# Refining a minibinder against a Microbulbifer DUF6795 protein

The target is a DUF6795 domain-containing protein from Microbulbifer, and the sequence used here may be a single domain of it. Its binding site spans strands and loops, mixing hydrophobic side chains with charged ones.

Target sequence: MSIFDTRNAFLFSPSKIKITQNGETFKNLKVIRRWEWKDGLEEDSSYTDEHGFVEFDGIRDPGISQILPIQFFVAQQLAIVINGDEEILWENAKMSPAKNSELDGQPLILNCDINEKEKTYRIGGSDLYTRCRWKTGEKI

Starting minibinder: QLGRLTKRQAEEKVVAIIAGEYEATLEEAEALLAHVERTIREDEEPNITPRLLAHALRRLVARMQ

Backbone model:
Amino acid sequence: MSIFDTRNAFLFSPSKIKITQNGETFKNLKVIRRWEWKDGLEEDSSYTDEHGFVEFDGIRDPGISQILPIQFFVAQQLAIVINGDEEILWENAKMSPAKNSELDGQPLILNCDINEKEKTYRIGGSDLYTRCRWKTGEKI
Amino acid sequence: QLGRLTKRQAEEKVVAIIAGEYEATLEEAEALLAHVERTIREDEEPNITPRLLAHALRRLVARMQ
């Protein structure tokens, strides 16, 4: 049993995202999730359901990482597609492999209104740029 | 010196600075920011890492002034 279990490294923590427009549920909207790891850019996508929700499973690194003093770093993005154009809801640098480190241990249960202003939040020494909000986002 | 960094080398240096593992001077941070911003303008492929690093460096430079 290893005290350094790198198999739990999350490139993107699981998320549940509700998308609204001026508070109203936005159904059947394409949401694209992207992550960039070791110069590889990957993506998946899904559509909001009848209640405006989309869920993404966590992305884990199944490969062996070299044991080097290299800073963990994954670039993350959530985007939506409106009329063929992309708009960014979330851009973040995940600098810890731990699950939910994006929000300092809180689950990524996000409320994203497409007309909300982008804000910058400083969490864990890195900046998160997002239109999304979460339950304990005070001092953000 | 900074003009000879590869894209990867520059990004690694910025990550180290942001993580607090390397203490940059204002001059170094400004030069790295210029380098990253030039890379963004010249890159033909979509990429999110350089944009994030440029954002972080801009905030760092602003705090150092």

Every structure and binding effect described here is predicted by computation, and none is measured.

At the start, the binder's helix 3 lies across the target's strands, with Ile48 against target Leu41 and Ala75, and Leu52 against target Ala93 and Tyr129. Helix 1 meets the target's loop residues Asp39, Gln71, Phe73 and Met95. All replacements are made in the binder, and each mutant is built from and compared with the best design so far.

## 1. K7R+H55R

K7R+H55R is predicted to bind better than the starting design and is carried forward. On helix 3, Arg55 keeps the histidine's contact with target Tyr129 and adds salt bridges to target Glu91 and Glu118. Position 7, on helix 1, has no stable target contact before or after. A long, positive side chain plausibly suits this acidic patch, but neither replacement can be credited alone.

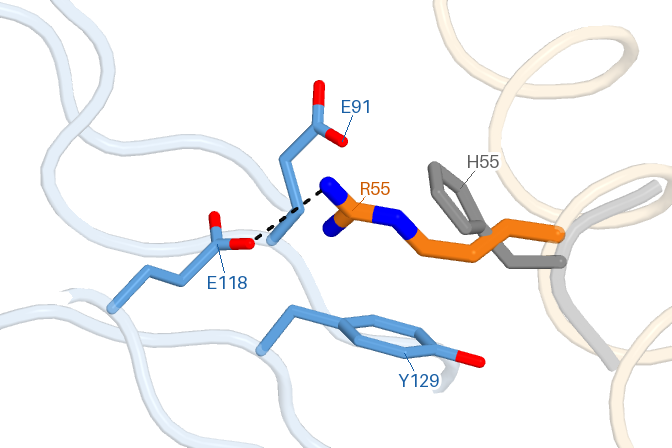
H55R beside target Glu91, Glu118 and Tyr129, with the old side chain in gray, the new one in orange and target residues in blue. Only one of the repeated predictions is pictured each time, with dashes for its possible hydrogen bonds; only those that persist from model to model count as bonds in the text.

## 2. I48A+L53W

I48A+L53W is predicted to be very harmful. On helix 3, Ile48 normally nestles against target Leu41, Ala75 and Gln77, while Leu53 touches target Phe73. The mutant cannot be placed reliably on the target. Alanine may leave a cavity, tryptophan may crowd its neighbours, or both.

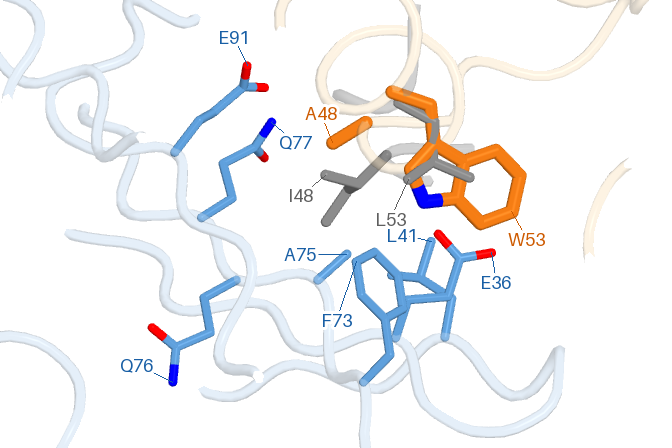
I48A+L53W laid onto the earlier design's pose, near target Leu41, Phe73, Ala75 and Gln77.

## 3. E21I+I48G

E21I+I48G underperforms badly in silico, and its binding position is uncertain. The binder's loop residue Glu21 has no lasting target contact to lose. Glycine at 48 is the likelier cause, since it removes the side chain that meets target Leu41, Ala75 and Gln77 and tends to loosen helices.

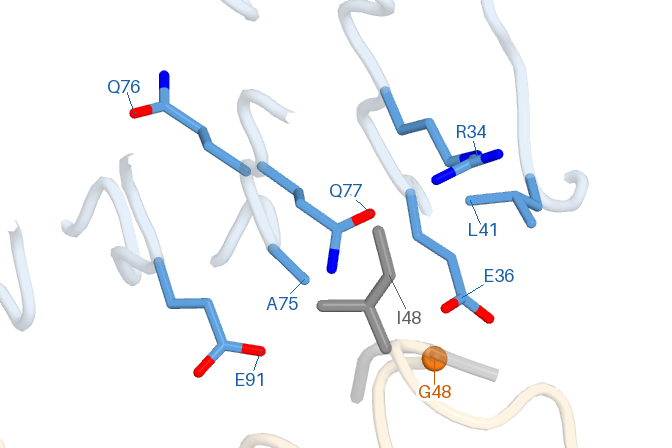
I48G among target Glu36, Leu41, Ala75 and Gln77.

## 4. I18T

The I18T mutant is expected to be a much weaker binder. Ile18, on helix 1, rests against target Met95, and with threonine no dependable complex emerges. Both side chains are branched, but threonine is smaller and polar, suggesting that this spot needs hydrophobic bulk.

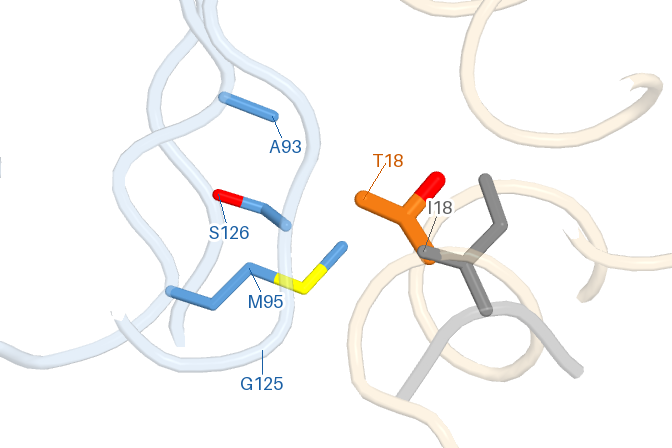
I18T laid onto the earlier design's pose, near target Ala93 and Met95.

## 5. N47S

N47S is predicted to be helpful and joins the best design so far. In the binder loop before helix 3, Asn47 both hydrogen-bonds to target Glu36 and presses against it. Serine keeps just the hydrogen bond, so a shorter donor may fit this junction more comfortably.

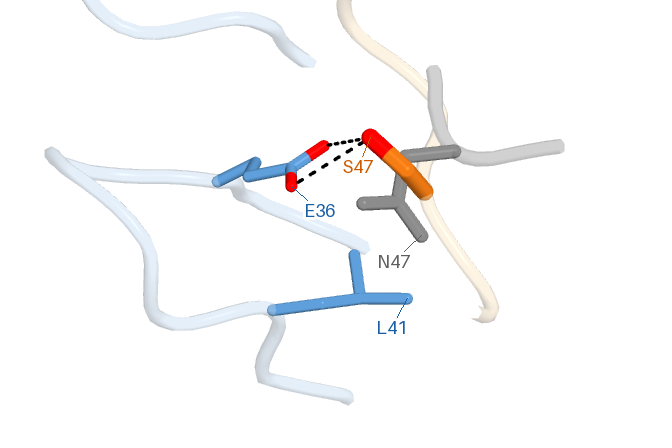
N47S beside target Glu36 and Leu41.

## 6. V14I+I18Y

V14I+I18Y is predicted to bind worse. Neither residue at position 14 of helix 1 steadily touches the target. Tyr18 retains the contact with target Met95, reaches target Phe73 and Ser126, and hydrogen-bonds to the backbone of target Asp127, while binder Thr49 loses touch with Phe73. The large ring may disturb the fit, and added contacts evidently do not guarantee a better prediction.

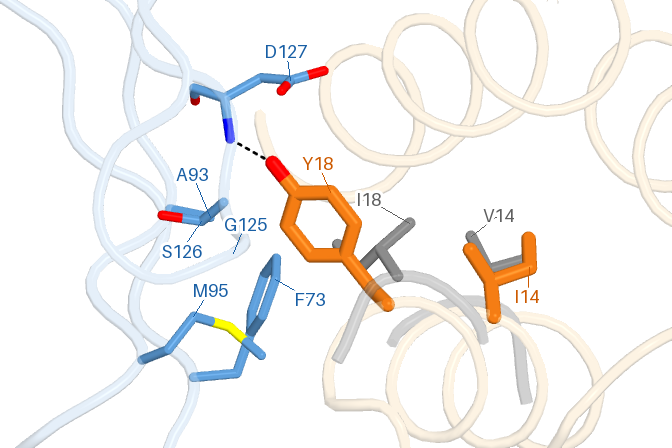
V14I+I18Y near target Phe73, Met95, Ser126 and Asp127.

## 7. R8E

R8E is predicted to be harmless, but brings no gain and is not kept. On helix 1, Arg8 forms a salt bridge with target Asp39, whereas glutamate puts like charges close together. The indifference to this reversal suggests that the bridge contributes little here.

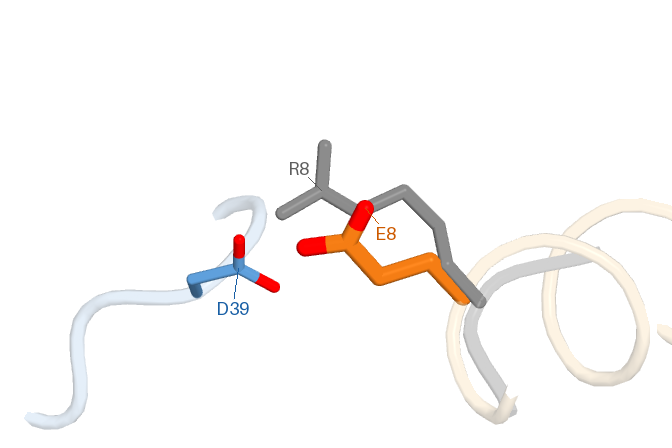
R8E beside target Asp39.

## 8. I18E+R63K

I18E+R63K is predicted to be severely damaging, leaving no trustworthy model of the complex. Lysine conserves the positive charge of Arg63, on helix 3 near target Arg122. Glutamate at 18 is more drastic, putting a charge where isoleucine meets target Met95. As with I18T, lost hydrophobic contact is a likely explanation.

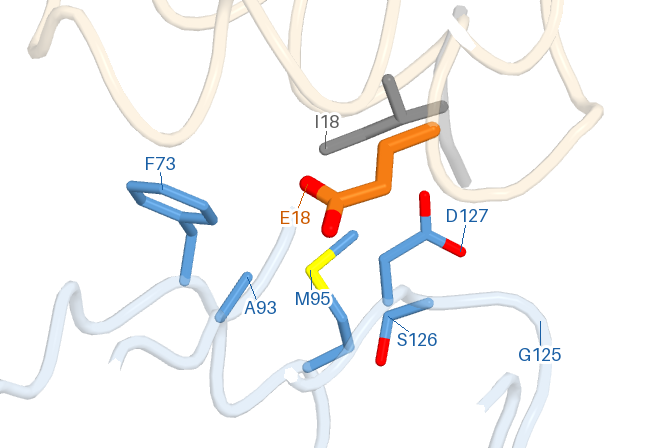
I18E laid onto the earlier design's pose, near target Phe73, Met95 and Asp127.

## 9. S47A+R55Q

With S47A+R55Q, the design is predicted to bind far worse. Ala47 cannot make serine's hydrogen bond to target Glu36, and neutral Gln55 stays against target Tyr129 but loses the salt bridges to target Glu91 and Glu118. Binder Ile48 also loses some packing, and the backbone of binder Ala56 no longer bonds to Tyr129. This mutant alone cannot apportion the damage.

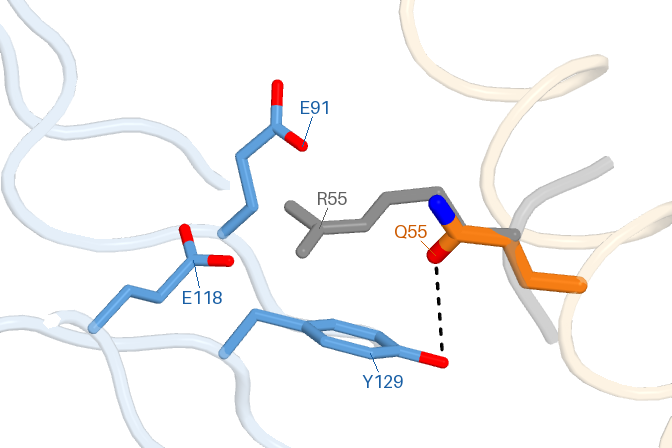
R55Q beside target Glu91, Glu118 and Tyr129.

## 10. A19E+S47R

A19E+S47R greatly underperforms in silico and has no reliable placement. Ala19, on helix 1, only grazes target Gln71 and Met95, while Ser47 bonds to target Glu36. Both small residues become large and charged, and either could be hard to accommodate.

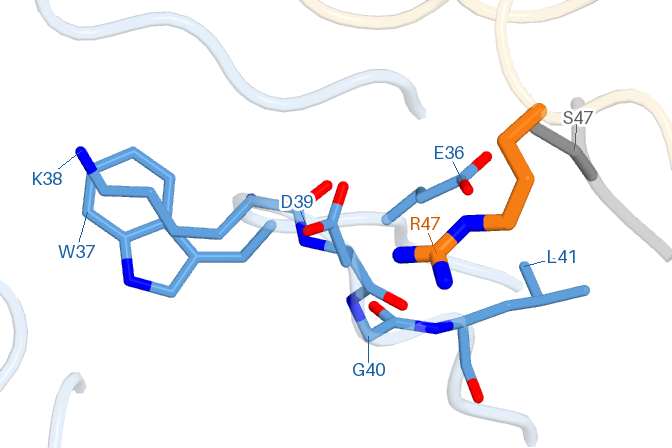
S47R laid onto the earlier design's pose, near target Glu36, Lys38, Asp39 and Leu41.

## 11. S47A

S47A alone is predicted to be harmful. Removing the hydroxyl removes the hydrogen bond to target Glu36, and binder Ile48 loses its packing against target Glu36 and Gln76. Serine may therefore help seat the start of helix 3. The setback is smaller than in mutant 9, implying that R55Q adds damage of its own there.

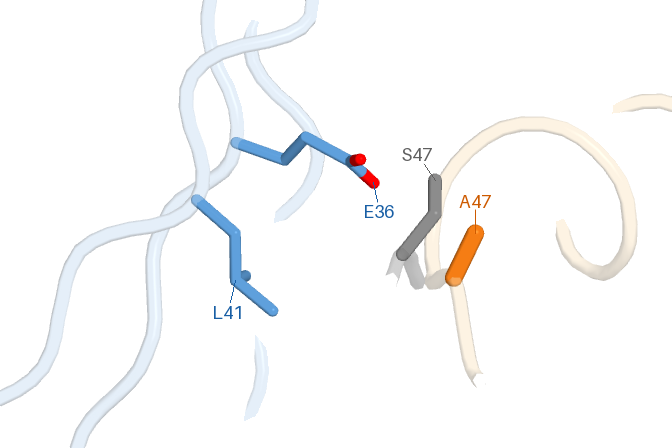
S47A beside target Glu36 and Leu41.

## 12. V15I+R55H

V15I+R55H is predicted to be tolerated, with no advantage, and is not kept. On helix 1, Ile15 keeps valine's contact with target Phe73 but not with target Gln71. His55 still lies against target Tyr129 and makes hydrogen bonds to target Glu91 and Glu118, which may stand in for arginine's salt bridges.

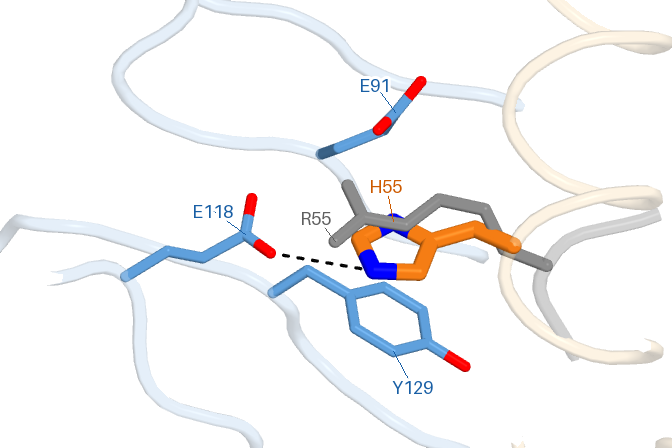
R55H beside target Glu91, Glu118 and Tyr129.

## 13. R55H+A62E

R55H+A62E performs about as well in silico as the best design so far, which stays unchanged. His55 again hydrogen-bonds to target Glu91 and Glu118. Position 62, on helix 3, remains without a stable target contact, although binder Arg63 gains a salt bridge to target Asp127. Histidine's adequacy in both mutants cautions against attributing the gain in mutant 1 solely to Arg55.

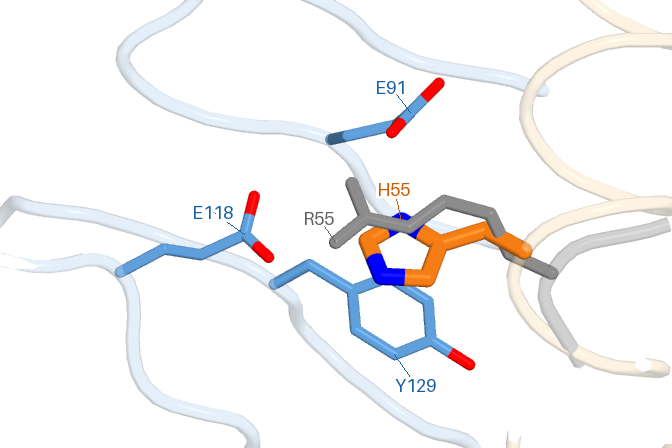
R55H with target Glu91, Glu118 and Tyr129.

## 14. I48K+L53D

I48K+L53D is expected to give a far weaker binder, and no convincing bound arrangement is found. Charged groups replace the hydrophobic side chains facing target Leu41, Ala75 and Phe73. Burying a charge without a well-placed partner is costly, which probably matters at one or both positions.

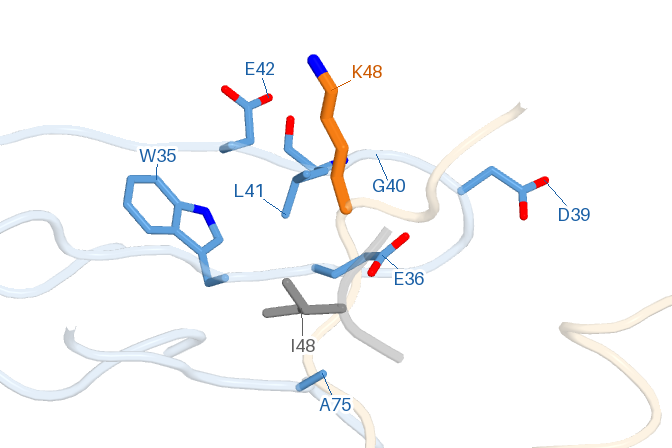
I48K laid onto the earlier design's pose, near target Glu36, Leu41 and Ala75.

## 15. K13I+V15R

K13I+V15R outperforms the best design so far in silico, and both replacements are carried forward. Where Val15 touches target Gln71 and Phe73, Arg15 lies along target Gln71 and Met95 and hydrogen-bonds to Gln71 and the backbone of target Phe72. Its reach and polar tip seem suited to this loop, though Ile13, on helix 1 without steady target contact, may also contribute.

Other helix 1 contacts shift too. Binder Arg7 now meets target Glu36 and bonds to the backbone of target Lys38, binder Glu11 touches target Phe73, and binder Arg8 loses its salt bridge to target Asp39.

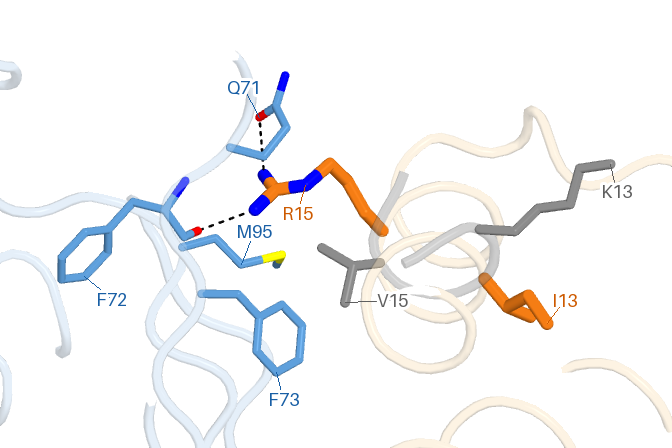
K13I+V15R with target Gln71, Phe72, Phe73 and Met95.

## 16. R8E

In this new background, R8E is predicted to be damaging. Neither arginine nor glutamate at position 8 holds a steady target contact, so the contacts do not explain the result. Comparison with mutant 7 shows that a replacement's effect can depend on the rest of the sequence.

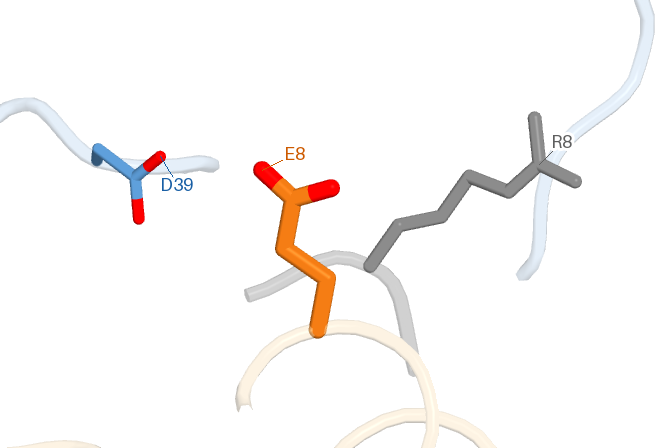
R8E and target Asp39, with the old binder laid onto the new pose.

## 17. R59A

R59A leaves predicted binding about the same and is not adopted. On helix 3, Arg59 leans on target Thr120 and Tyr129 but sits near the positive charge of target Arg122, which alanine merely brushes. Lost packing and relieved repulsion may cancel out.

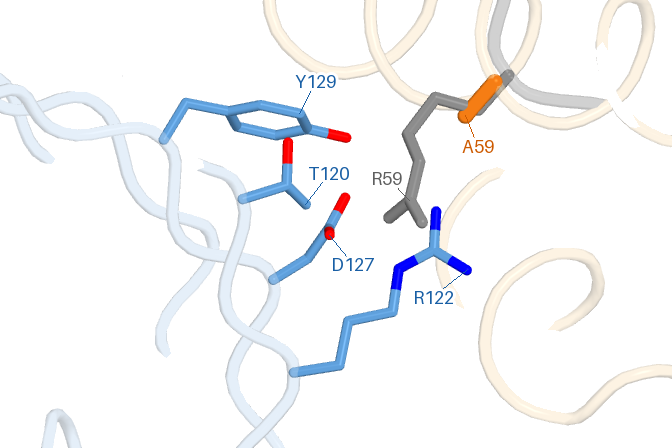
R59A near target Thr120, Arg122, Asp127 and Tyr129.

## 18. R15P+R55Q

R15P+R55Q is predicted to be highly damaging. Pro15 loses the hydrogen bonds to target Gln71 and Phe72 and may distort helix 1. Gln55 again keeps contact with target Tyr129 while giving up target Glu91 and Glu118. Both replacements could contribute.

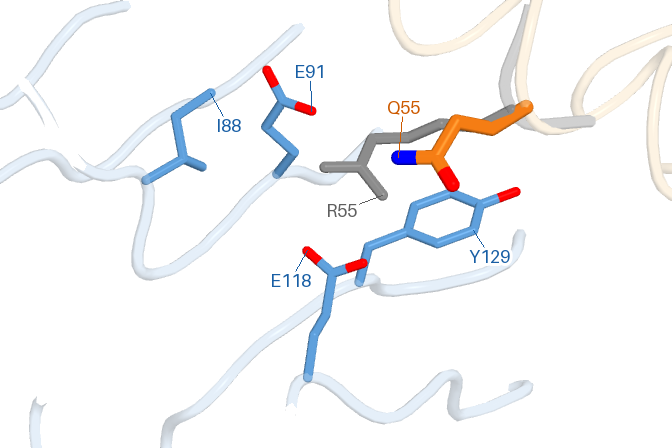
R55Q near target Ile88, Glu91, Glu118 and Tyr129.

## The final design and what the target wants

The best design overall is mutant 15, which carries K7R+K13I+V15R+N47S+H55R. It is predicted to bind far better than the starting design, and its interface is modelled with confidence.

Final sequence: QLGRLTRRQAEEIVRAIIAGEYEATLEEAEALLAHVERTIREDEEPSITPRLLARALRRLVARMQ

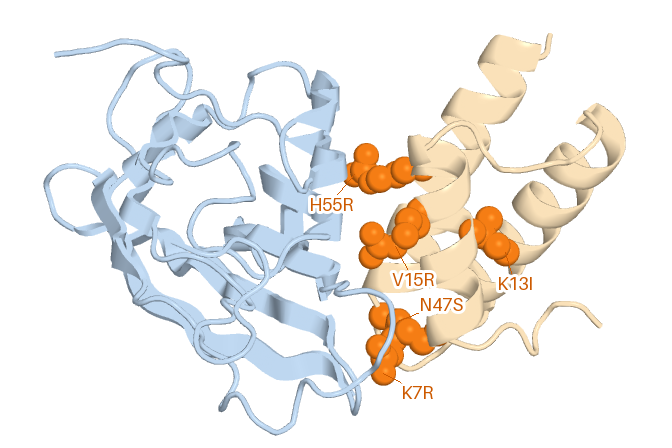
The final complex, with the target in pale blue, the binder in pale orange and side chains that differ from the start as orange spheres.

The predictions favor a hydrophobic centre, with binder Ile48 against target Leu41 and Ala75, and binder Ile18 against target Met95. Binder Leu52 sits among target Phe73, Ala93 and Tyr129, while binder Thr49 and Arg51 bond to target Glu36 and Glu91 respectively, although no mutant tests these three positions.

Around that centre, they favor well-matched polar groups: a small hydrogen-bond donor at 47 for target Glu36, and arginine or histidine at 55 for target Glu91 and Glu118. Arginine at 15, introduced together with Ile13, engages the target loop at Gln71 and Phe72, and arginine at 7 reaches the backbone of target Lys38. Binder positions 59 and 62 appear more permissive.

The predictions argue against threonine at 18, alanine at 47, glutamine at 55 and, in the final background, glutamate at 8. With less certainty, because the evidence comes from paired replacements, they also argue against tiny or charged residues at 48, charged or bulky aromatic residues at 18 and 53, large charged residues at 19 and 47, and proline at 15.